# Shaping a nanobody against RhaS

The target, the HTH-type transcriptional activator RhaS from Paracoccaceae (possibly just one domain of it): MADFAAKLGVTPTHLTRVCKTACGFTAAELLTQHSLQRARRMLEDDGLKAVDIAKQLGFSTPAYFTRFIKTHASATPSELRNQAKAARLAAAR

The starting nanobody: EVQLVESGGGLVQAGGSLRLSCAASGSISSVLPMGWYRQAPGKQRVVVASIFSSGLARYSNSVKGRFTISRDNAKNTVYLQMNSLKPEDTAVYYCWLLDLDLRSYWGQGTQVTVSS

Folding the sequences together gives this model.
Amino acid sequence: MADFAAKLGVTPTHLTRVCKTACGFTAAELLTQHSLQRARRMLEDDGLKAVDIAKQLGFSTPAYFTRFIKTHASATPSELRNQAKAARLAAAR
Amino acid sequence: EVQLVESGGGLVQAGGSLRLSCAASGSISSVLPMGWYRQAPGKQRVVVASIFSSGLARYSNSVKGRFTISRDNAKNTVYLQMNSLKPEDTAVYYCWLLDLDLRSYWGQGTQVTVSS
């Protein structure tokens, strides 16, 4: 619990309360989904390399980050970035 | 930042169906899970179902198999399809979401009443 809370930037007490309100999601499930959504947002920034995003999100290697994204988003980090760029360009029109 | 607008509640006979919807507006990219809570008269507010944008969903045991949560990510709208309704499902149903800072946001609630 404490390790997960630190990764999310919250206290263990707050994380416990959130897990209880999130309909039985485990802290691990919440961390996975939180990391995925942070990765998506960071990949929208053309100036952030995937290796630096992996470091910032606490992944031990870029390869592990790539596997994480493939597992949970069914896409590579590059594919997610391209999707975000296309969506941003479409919104700007 | 985030505003929640609920609809779809009402009065229905036991065995009937209702569909609740809730549209989130504002800082949509910051939404983590969305879901539904309910509060029966004299009881505490309890979770019914929740869903991440990835499609990962969880249900309370009391509604499993009868209720289905779904989410339209393009509209940031969450739905609760409620089938085989029972009088014990009578409650105020609240739309809920959690942002990336783990802050909770609540709708105003919509009444669901199931008559026998």

The site is largely helical. A target loop carrying A22, C23, G24 and F25 offers nonpolar surface and backbone groups, while the following helix presents L30 among polar side chains such as E29, Q33, H34 and Q37. Target L8, V10, H14 and V18 form a further patch, facing the nanobody's CDR3.

All structures and effects on binding here are a model's predictions, plausible guesses rather than measurements. Numbering runs sequentially along each chain, not by an antibody scheme, and substitutions are always in the binder.

## Mutant 1

Q: What happens with S50V and R58Y in CDR2, plus L100S in CDR3?

A: The predicted loss is large. In the starting design, S50 grazes the target loop, R58 lies against target C23 and F25 and pairs with E29, and L100 rests on target H34 and Q37. The mutant cannot be placed reliably, so its contacts are unknown and no one substitution can be blamed.

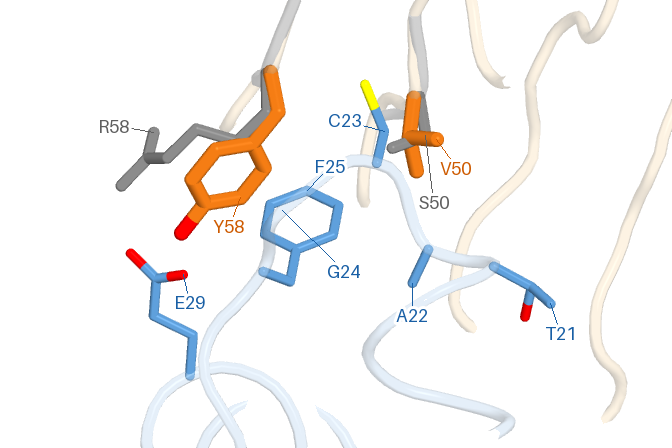
R58Y and S50V, laid onto the earlier design's pose near target C23, F25 and E29, with old side chains gray, new ones orange and target residues blue. Throughout, dashed lines are the polar contacts of just the one model drawn; only those that persist from model to model count as bonds in the text.

## Mutant 2

Q: What does R58F do alone?

A: Predicted binding is essentially unchanged, and the starting design remains the running best. Phenylalanine gives up the salt bridge to target E29 but still meets F25, touching G24 in place of C23. Either the charge pair matters little or the ring's packing makes up for it.

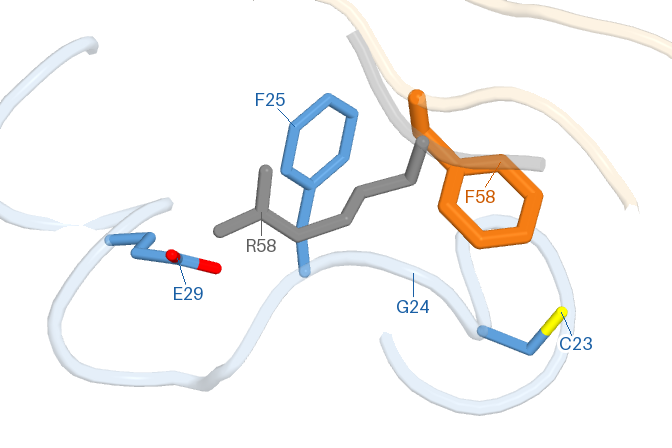
R58F beside target C23, G24, F25 and E29.

## Mutant 3

Q: How about S30E in CDR1, S50G in CDR2 and R103E in CDR3?

A: The combination is expected to help and becomes the running best. Where S30 only brushes target Q37, the longer glutamate lies against it, hydrogen-bonds to it and forms a salt bridge with target R41. G50 stays in light contact with the target loop, and binder Y37 gains packing and a hydrogen bond at C23, perhaps because glycine leaves room.

E103 grazes target H14, whereas R103 has no lasting partner, and binder L100 loses its packing against target Q37. The new charge pair is an attractive explanation, but the credit belongs to the set.

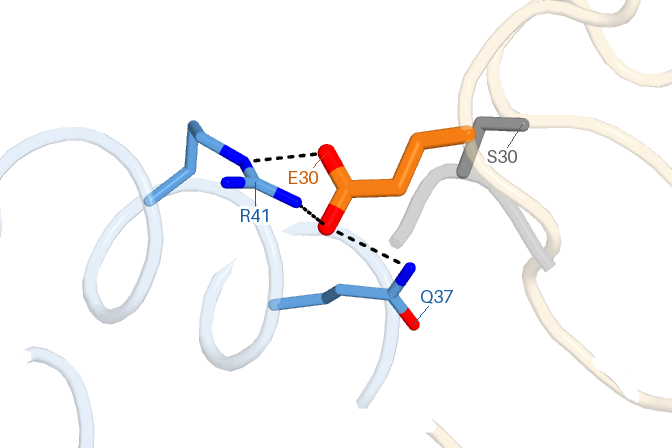
S30E with target Q37 and R41.

## Mutant 4

Q: What follows from P33L in CDR1?

A: A large predicted gain, making this the running best. Proline scarcely reaches target F25, while leucine settles against both F25 and A22. This substitution stands alone, so the effect is its own. The longer hydrophobic side chain probably covers loop surface that proline leaves open, though freeing the backbone from proline's ring may also contribute.

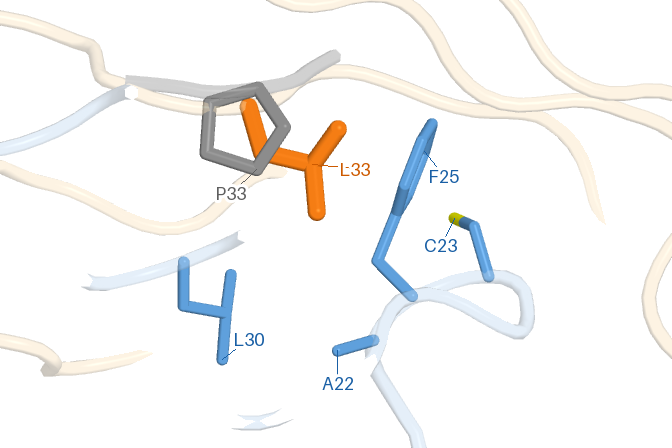
P33L among target A22, C23, F25 and L30.

## Mutant 5

Q: Suppose L32F in CDR1 comes with the reversions G50S and E103R?

A: This mutant comes out far behind in the prediction. F32 keeps leucine's contacts with target Q33 and H34 and adds L30. S50 hydrogen-bonds to the backbone of target C23, and R103 loses the faint touch on H14. Meanwhile binder L33 leaves target A22, and binder Y37 loses both its packing and its hydrogen bond at target T21. The new contacts seem to come at the cost of the fit around the loop.

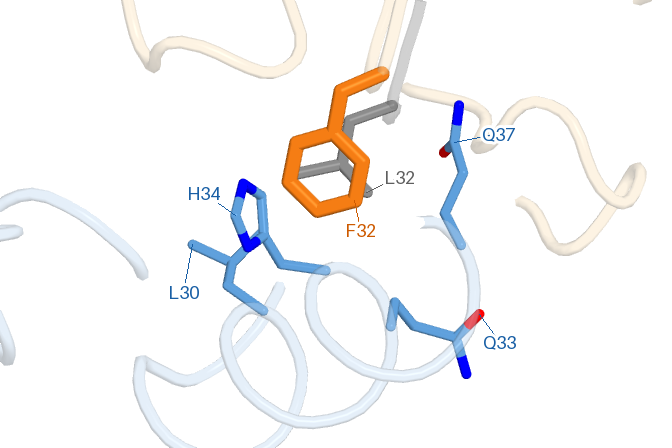
L32F facing target L30, Q33, H34 and Q37.

## Mutant 6

Q: And if G50S and E103R are paired with V31I in CDR1?

A: Predicted binding is reduced. Binder position 31 bonds to target Q37 through its backbone, which isoleucine does as valine does. Serine at 50 only skims the loop and R103 finds no steady partner, but binder Y37 and W96 both lose hold of target C23. That fits the idea that glycine lets its neighbours approach the loop, although G50S is not isolated here.

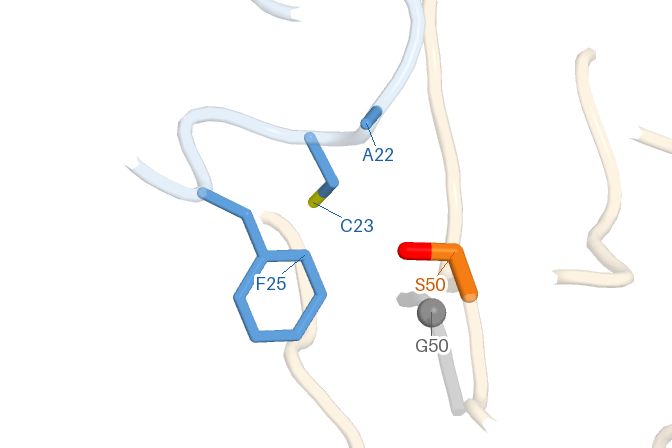
G50S next to target A22, C23 and F25.

## Mutant 7

Q: How does CDR2 respond to S53E, S54Y and R58V?

A: Together they are expected to hurt. The serines' hydrogen bonds, from S53 to target Q37 and from S54 to target Q33, disappear. E53 instead leans on target Q37 and pairs with R41, while Y54 rests on R40. Valine at 58 touches target C23 and F25 but cannot reproduce arginine's bond to the G24 backbone or its salt bridge to E29. The polar contacts surrendered may outweigh those acquired, especially as target R41 already has a partner in binder E30.

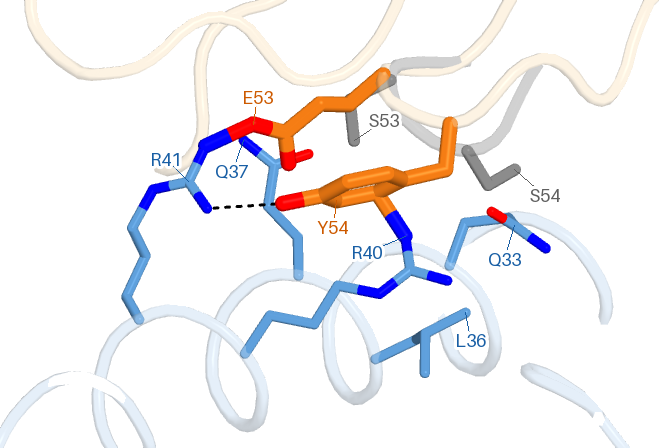
S54Y and S53E along target Q33, L36, Q37, R40 and R41.

## Mutant 8

Q: What comes of S54F in CDR2 with L100M and L102I in CDR3?

A: Predicted binding is improved, and all three enter the running best. F54 trades serine's hydrogen bond to target Q33 for broad contact with L36, Q37, R40, A73 and L80, a surface whose aliphatic groups suit a nonpolar ring. M100 keeps the backbone bond and packing at target H34 and extends to Q37.

I102 preserves the contacts with target L8 and V10 and the backbone bond to H14, and adds packing against H14 and V18. Binder L98 also picks up target L30. Wider nonpolar coverage is the likely reason, with each substitution's share unknown.

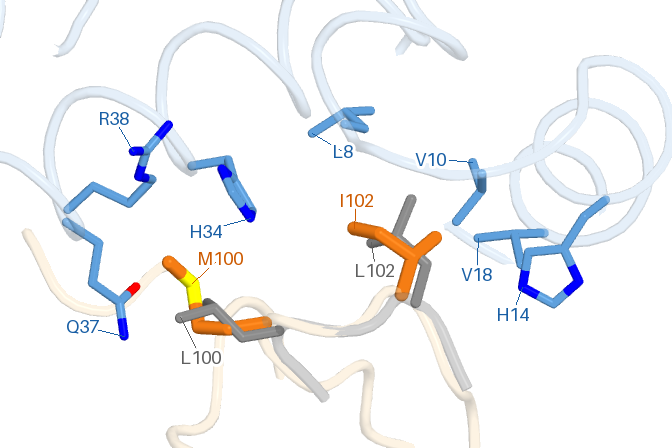
L102I and L100M with target L8, V10, H14, V18, H34 and Q37.

## Mutant 9

Q: What does L32F do by itself?

A: It is predicted to be damaging. The ring again adds target L30 to leucine's contacts with Q33 and H34, and binder E30 gains packing against target R41. However, binder L98 loses target L30, suggesting that the bulkier residue competes with a neighbour for the same surface. Touching more residues need not mean fitting better.

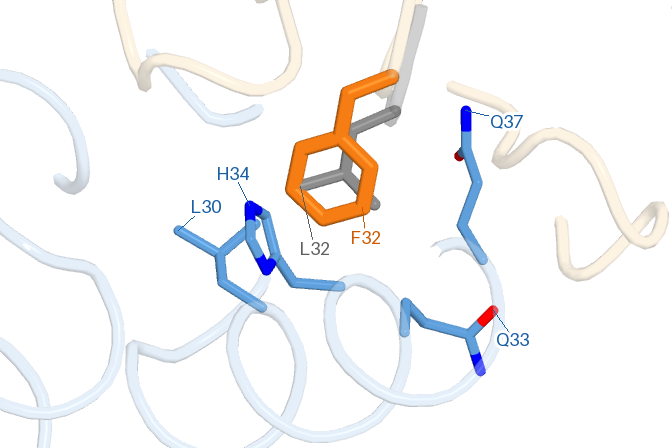
L32F against target L30, Q33, H34 and Q37.

## Mutant 10

Q: How does R58K in CDR2 fare?

A: It is predicted to be tolerated, with no clear change, and the running best keeps arginine. Lysine reproduces the hydrogen bond to the target G24 backbone, the packing against F25 and the salt bridge to E29. Both residues are long and positively charged, which presumably makes them interchangeable here.

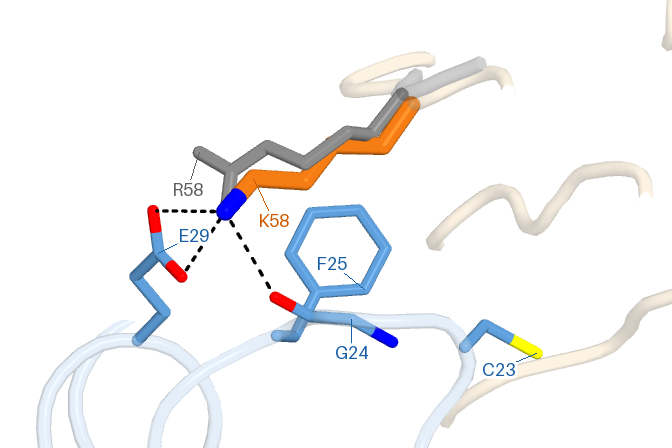
R58K near target G24, F25 and E29.

## Mutant 11

Q: What is the effect of G50R in CDR2?

A: A predicted loss. Unlike glycine, which hardly meets the loop, arginine lies against target F25 and hydrogen-bonds to the C23 backbone. But binder L33 loses target A22, and a hydrogen bond from binder Y37 shifts from target C23 to A22. A long side chain here appears to disturb neighbouring contacts worth more than its own.

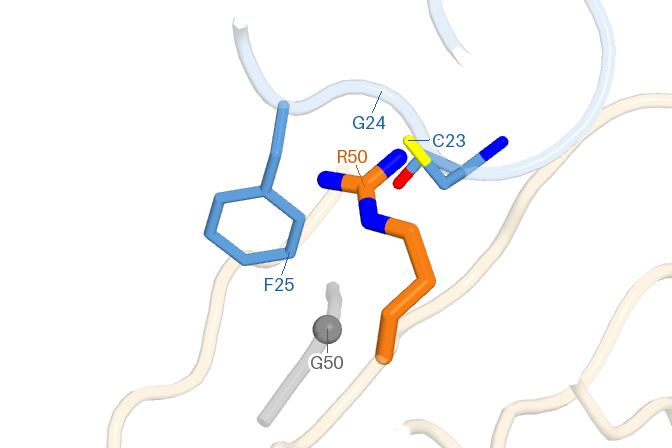
G50R at target C23, G24 and F25.

## Mutant 12

Q: Where does L32Q in CDR1 lead when joined by F52M and L56R in CDR2?

A: Predicted binding is sharply reduced. Q32 retains target Q33 and H34, adding Q37 and a bond to the L30 backbone. M52 meets target F25, L30 and Q33 just as phenylalanine does, and R56 keeps F25 while pairing with E29. Binder S53 gains a bond to target Q33, but packing is lost between binder E30 and target Q37, and between binder F54 and target L80.

These contacts do not explain so large a drop. Burying polar groups in place of leucines and removing a rigid ring are possible costs.

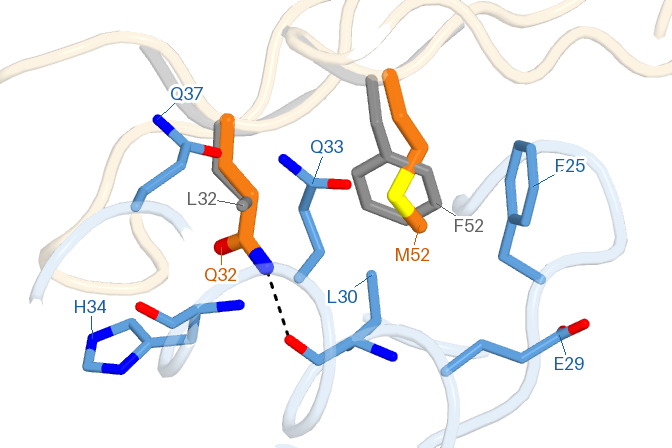
F52M and L32Q with target F25, L30, Q33, H34 and Q37.

## Mutant 13

Q: What if F52M is combined with E30D in CDR1 and M100F in CDR3?

A: This set is expected to hurt badly. The shorter aspartate holds on to target R41 but loses glutamate's hydrogen bond and packing at Q37. F100 keeps methionine's contacts and spreads onto target R38 and R41, while M52 again preserves phenylalanine's partners. F52M now appears in two large predicted losses, which raises suspicion without isolating it.

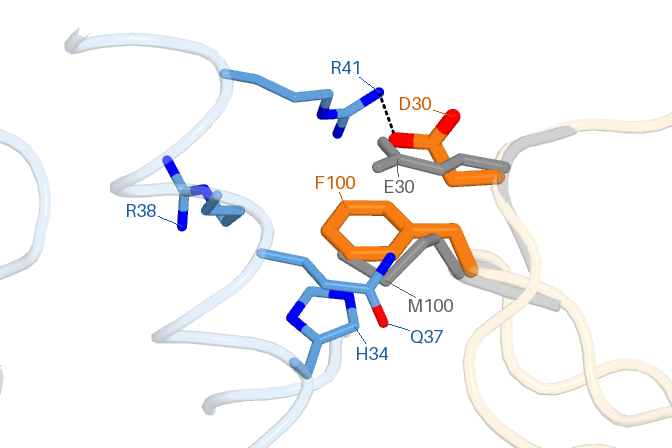
M100F and E30D beside target H34, Q37, R38 and R41.

## Mutant 14

Q: How do F52S in CDR2 and W96I and L98M in CDR3 play out?

A: The mutant comes out behind in the prediction. Serine hydrogen-bonds to target Q33 but gives up the ring's contact with F25 and L30. Isoleucine keeps only T21 from tryptophan's span across target T21, A22 and C23. M98 adds target A22 to V18 and L30, and binder L32 and L33 move onto target L30.

Elsewhere, binder Y37 shifts a hydrogen bond from target T21 to K20, F54 loses target L80, and R58 loses its bond to target G24. The rearrangement apparently cannot replace the large aromatic side chains.

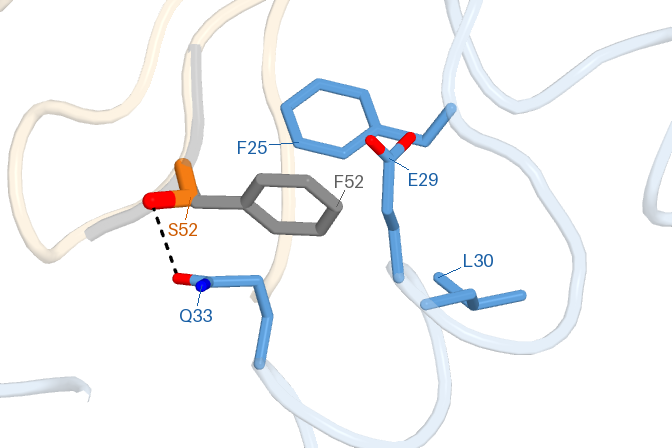
F52S opposite target F25, E29, L30 and Q33.

## Mutant 15

Q: What results from G50R and F52Y in CDR2 with I102F in CDR3?

A: They are predicted to be strongly damaging. R50 presses against target F25, while binder L33 loses target A22, and binder Y37 and V47 lose their contacts with target C23. Y52 exchanges target L30 for E29. F102 reaches target L15, L31 and H34 but gives up packing against H14 and V18. The disturbance at the loop resembles that of G50R alone, so the other substitutions probably add a further cost.

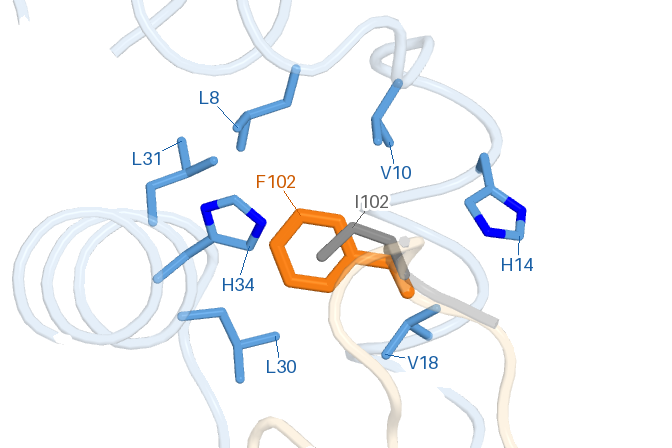
I102F among target L8, V10, H14, V18, L31 and H34.

## Mutant 16

Q: What about G50D and F52L in CDR2 with L98F in CDR3?

A: The prediction is a heavy loss. D50 sits against target F25, putting a charge beside a nonpolar ring, and L52 no longer reaches target L30. F98 adds target A22 to V18 and L30, but binder L33 loses that same alanine. Binder Y37 and F54 also stop packing against target T21 and Q37, respectively. Crowding and a partly buried charge are plausible causes that this mutant cannot separate.

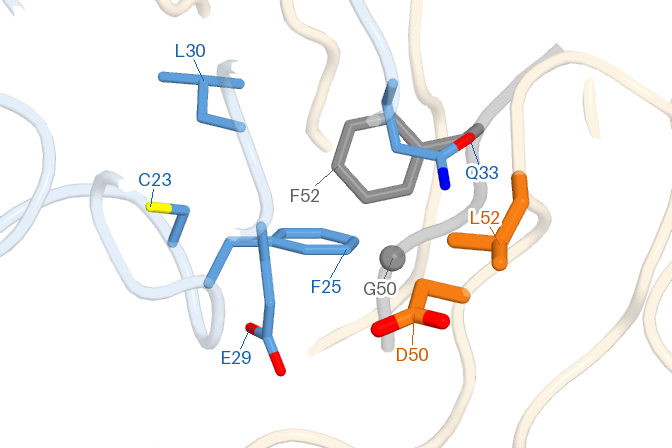
F52L and G50D near target C23, F25, L30 and Q33.

## What this target asks of a binder

The best design overall is mutant 8: EVQLVESGGGLVQAGGSLRLSCAASGSISEVLLMGWYRQAPGKQRVVVAGIFSFGLARYSNSVKGRFTISRDNAKNTVYLQMNSLKPEDTAVYYCWLLDMDIESYWGQGTQVTVSS

It carries S30E, P33L, S50G, S54F, L100M, L102I and R103E, and comes out far ahead of the start in the prediction, with a confidently modelled interface.

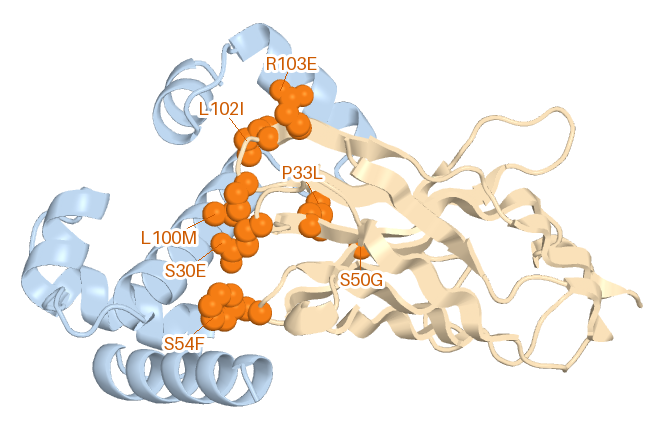
The whole final complex, with the target pale blue, the binder pale orange and side chains that differ from the start as orange spheres.

The predictions favor close nonpolar packing around the target's A22 to F25 loop. Binder L33 has the clearest support, working alongside Y37, V47, F52, L56 and W96. Position 50 does best as glycine, apparently leaving those neighbours room. Every mutant replacing F52 falls behind, though always with other substitutions present. Position 58 is more forgiving, accepting arginine, lysine or phenylalanine.

On the helices, they favor a glutamate at binder position 30, long enough to reach both target Q37 and R41, and hydrophobic side chains such as F54, M100 and I102, all supported only in combination. Backbone hydrogen bonds from binder positions 31, 100 and 102 complete the interface.

The things to avoid are bulk or charge at binder position 50, phenylalanine in place of L32, and probably smaller residues at 52 and 96. Against this target, a new contact tends to bring a predicted loss when it displaces a neighbour from the loop or from target L30.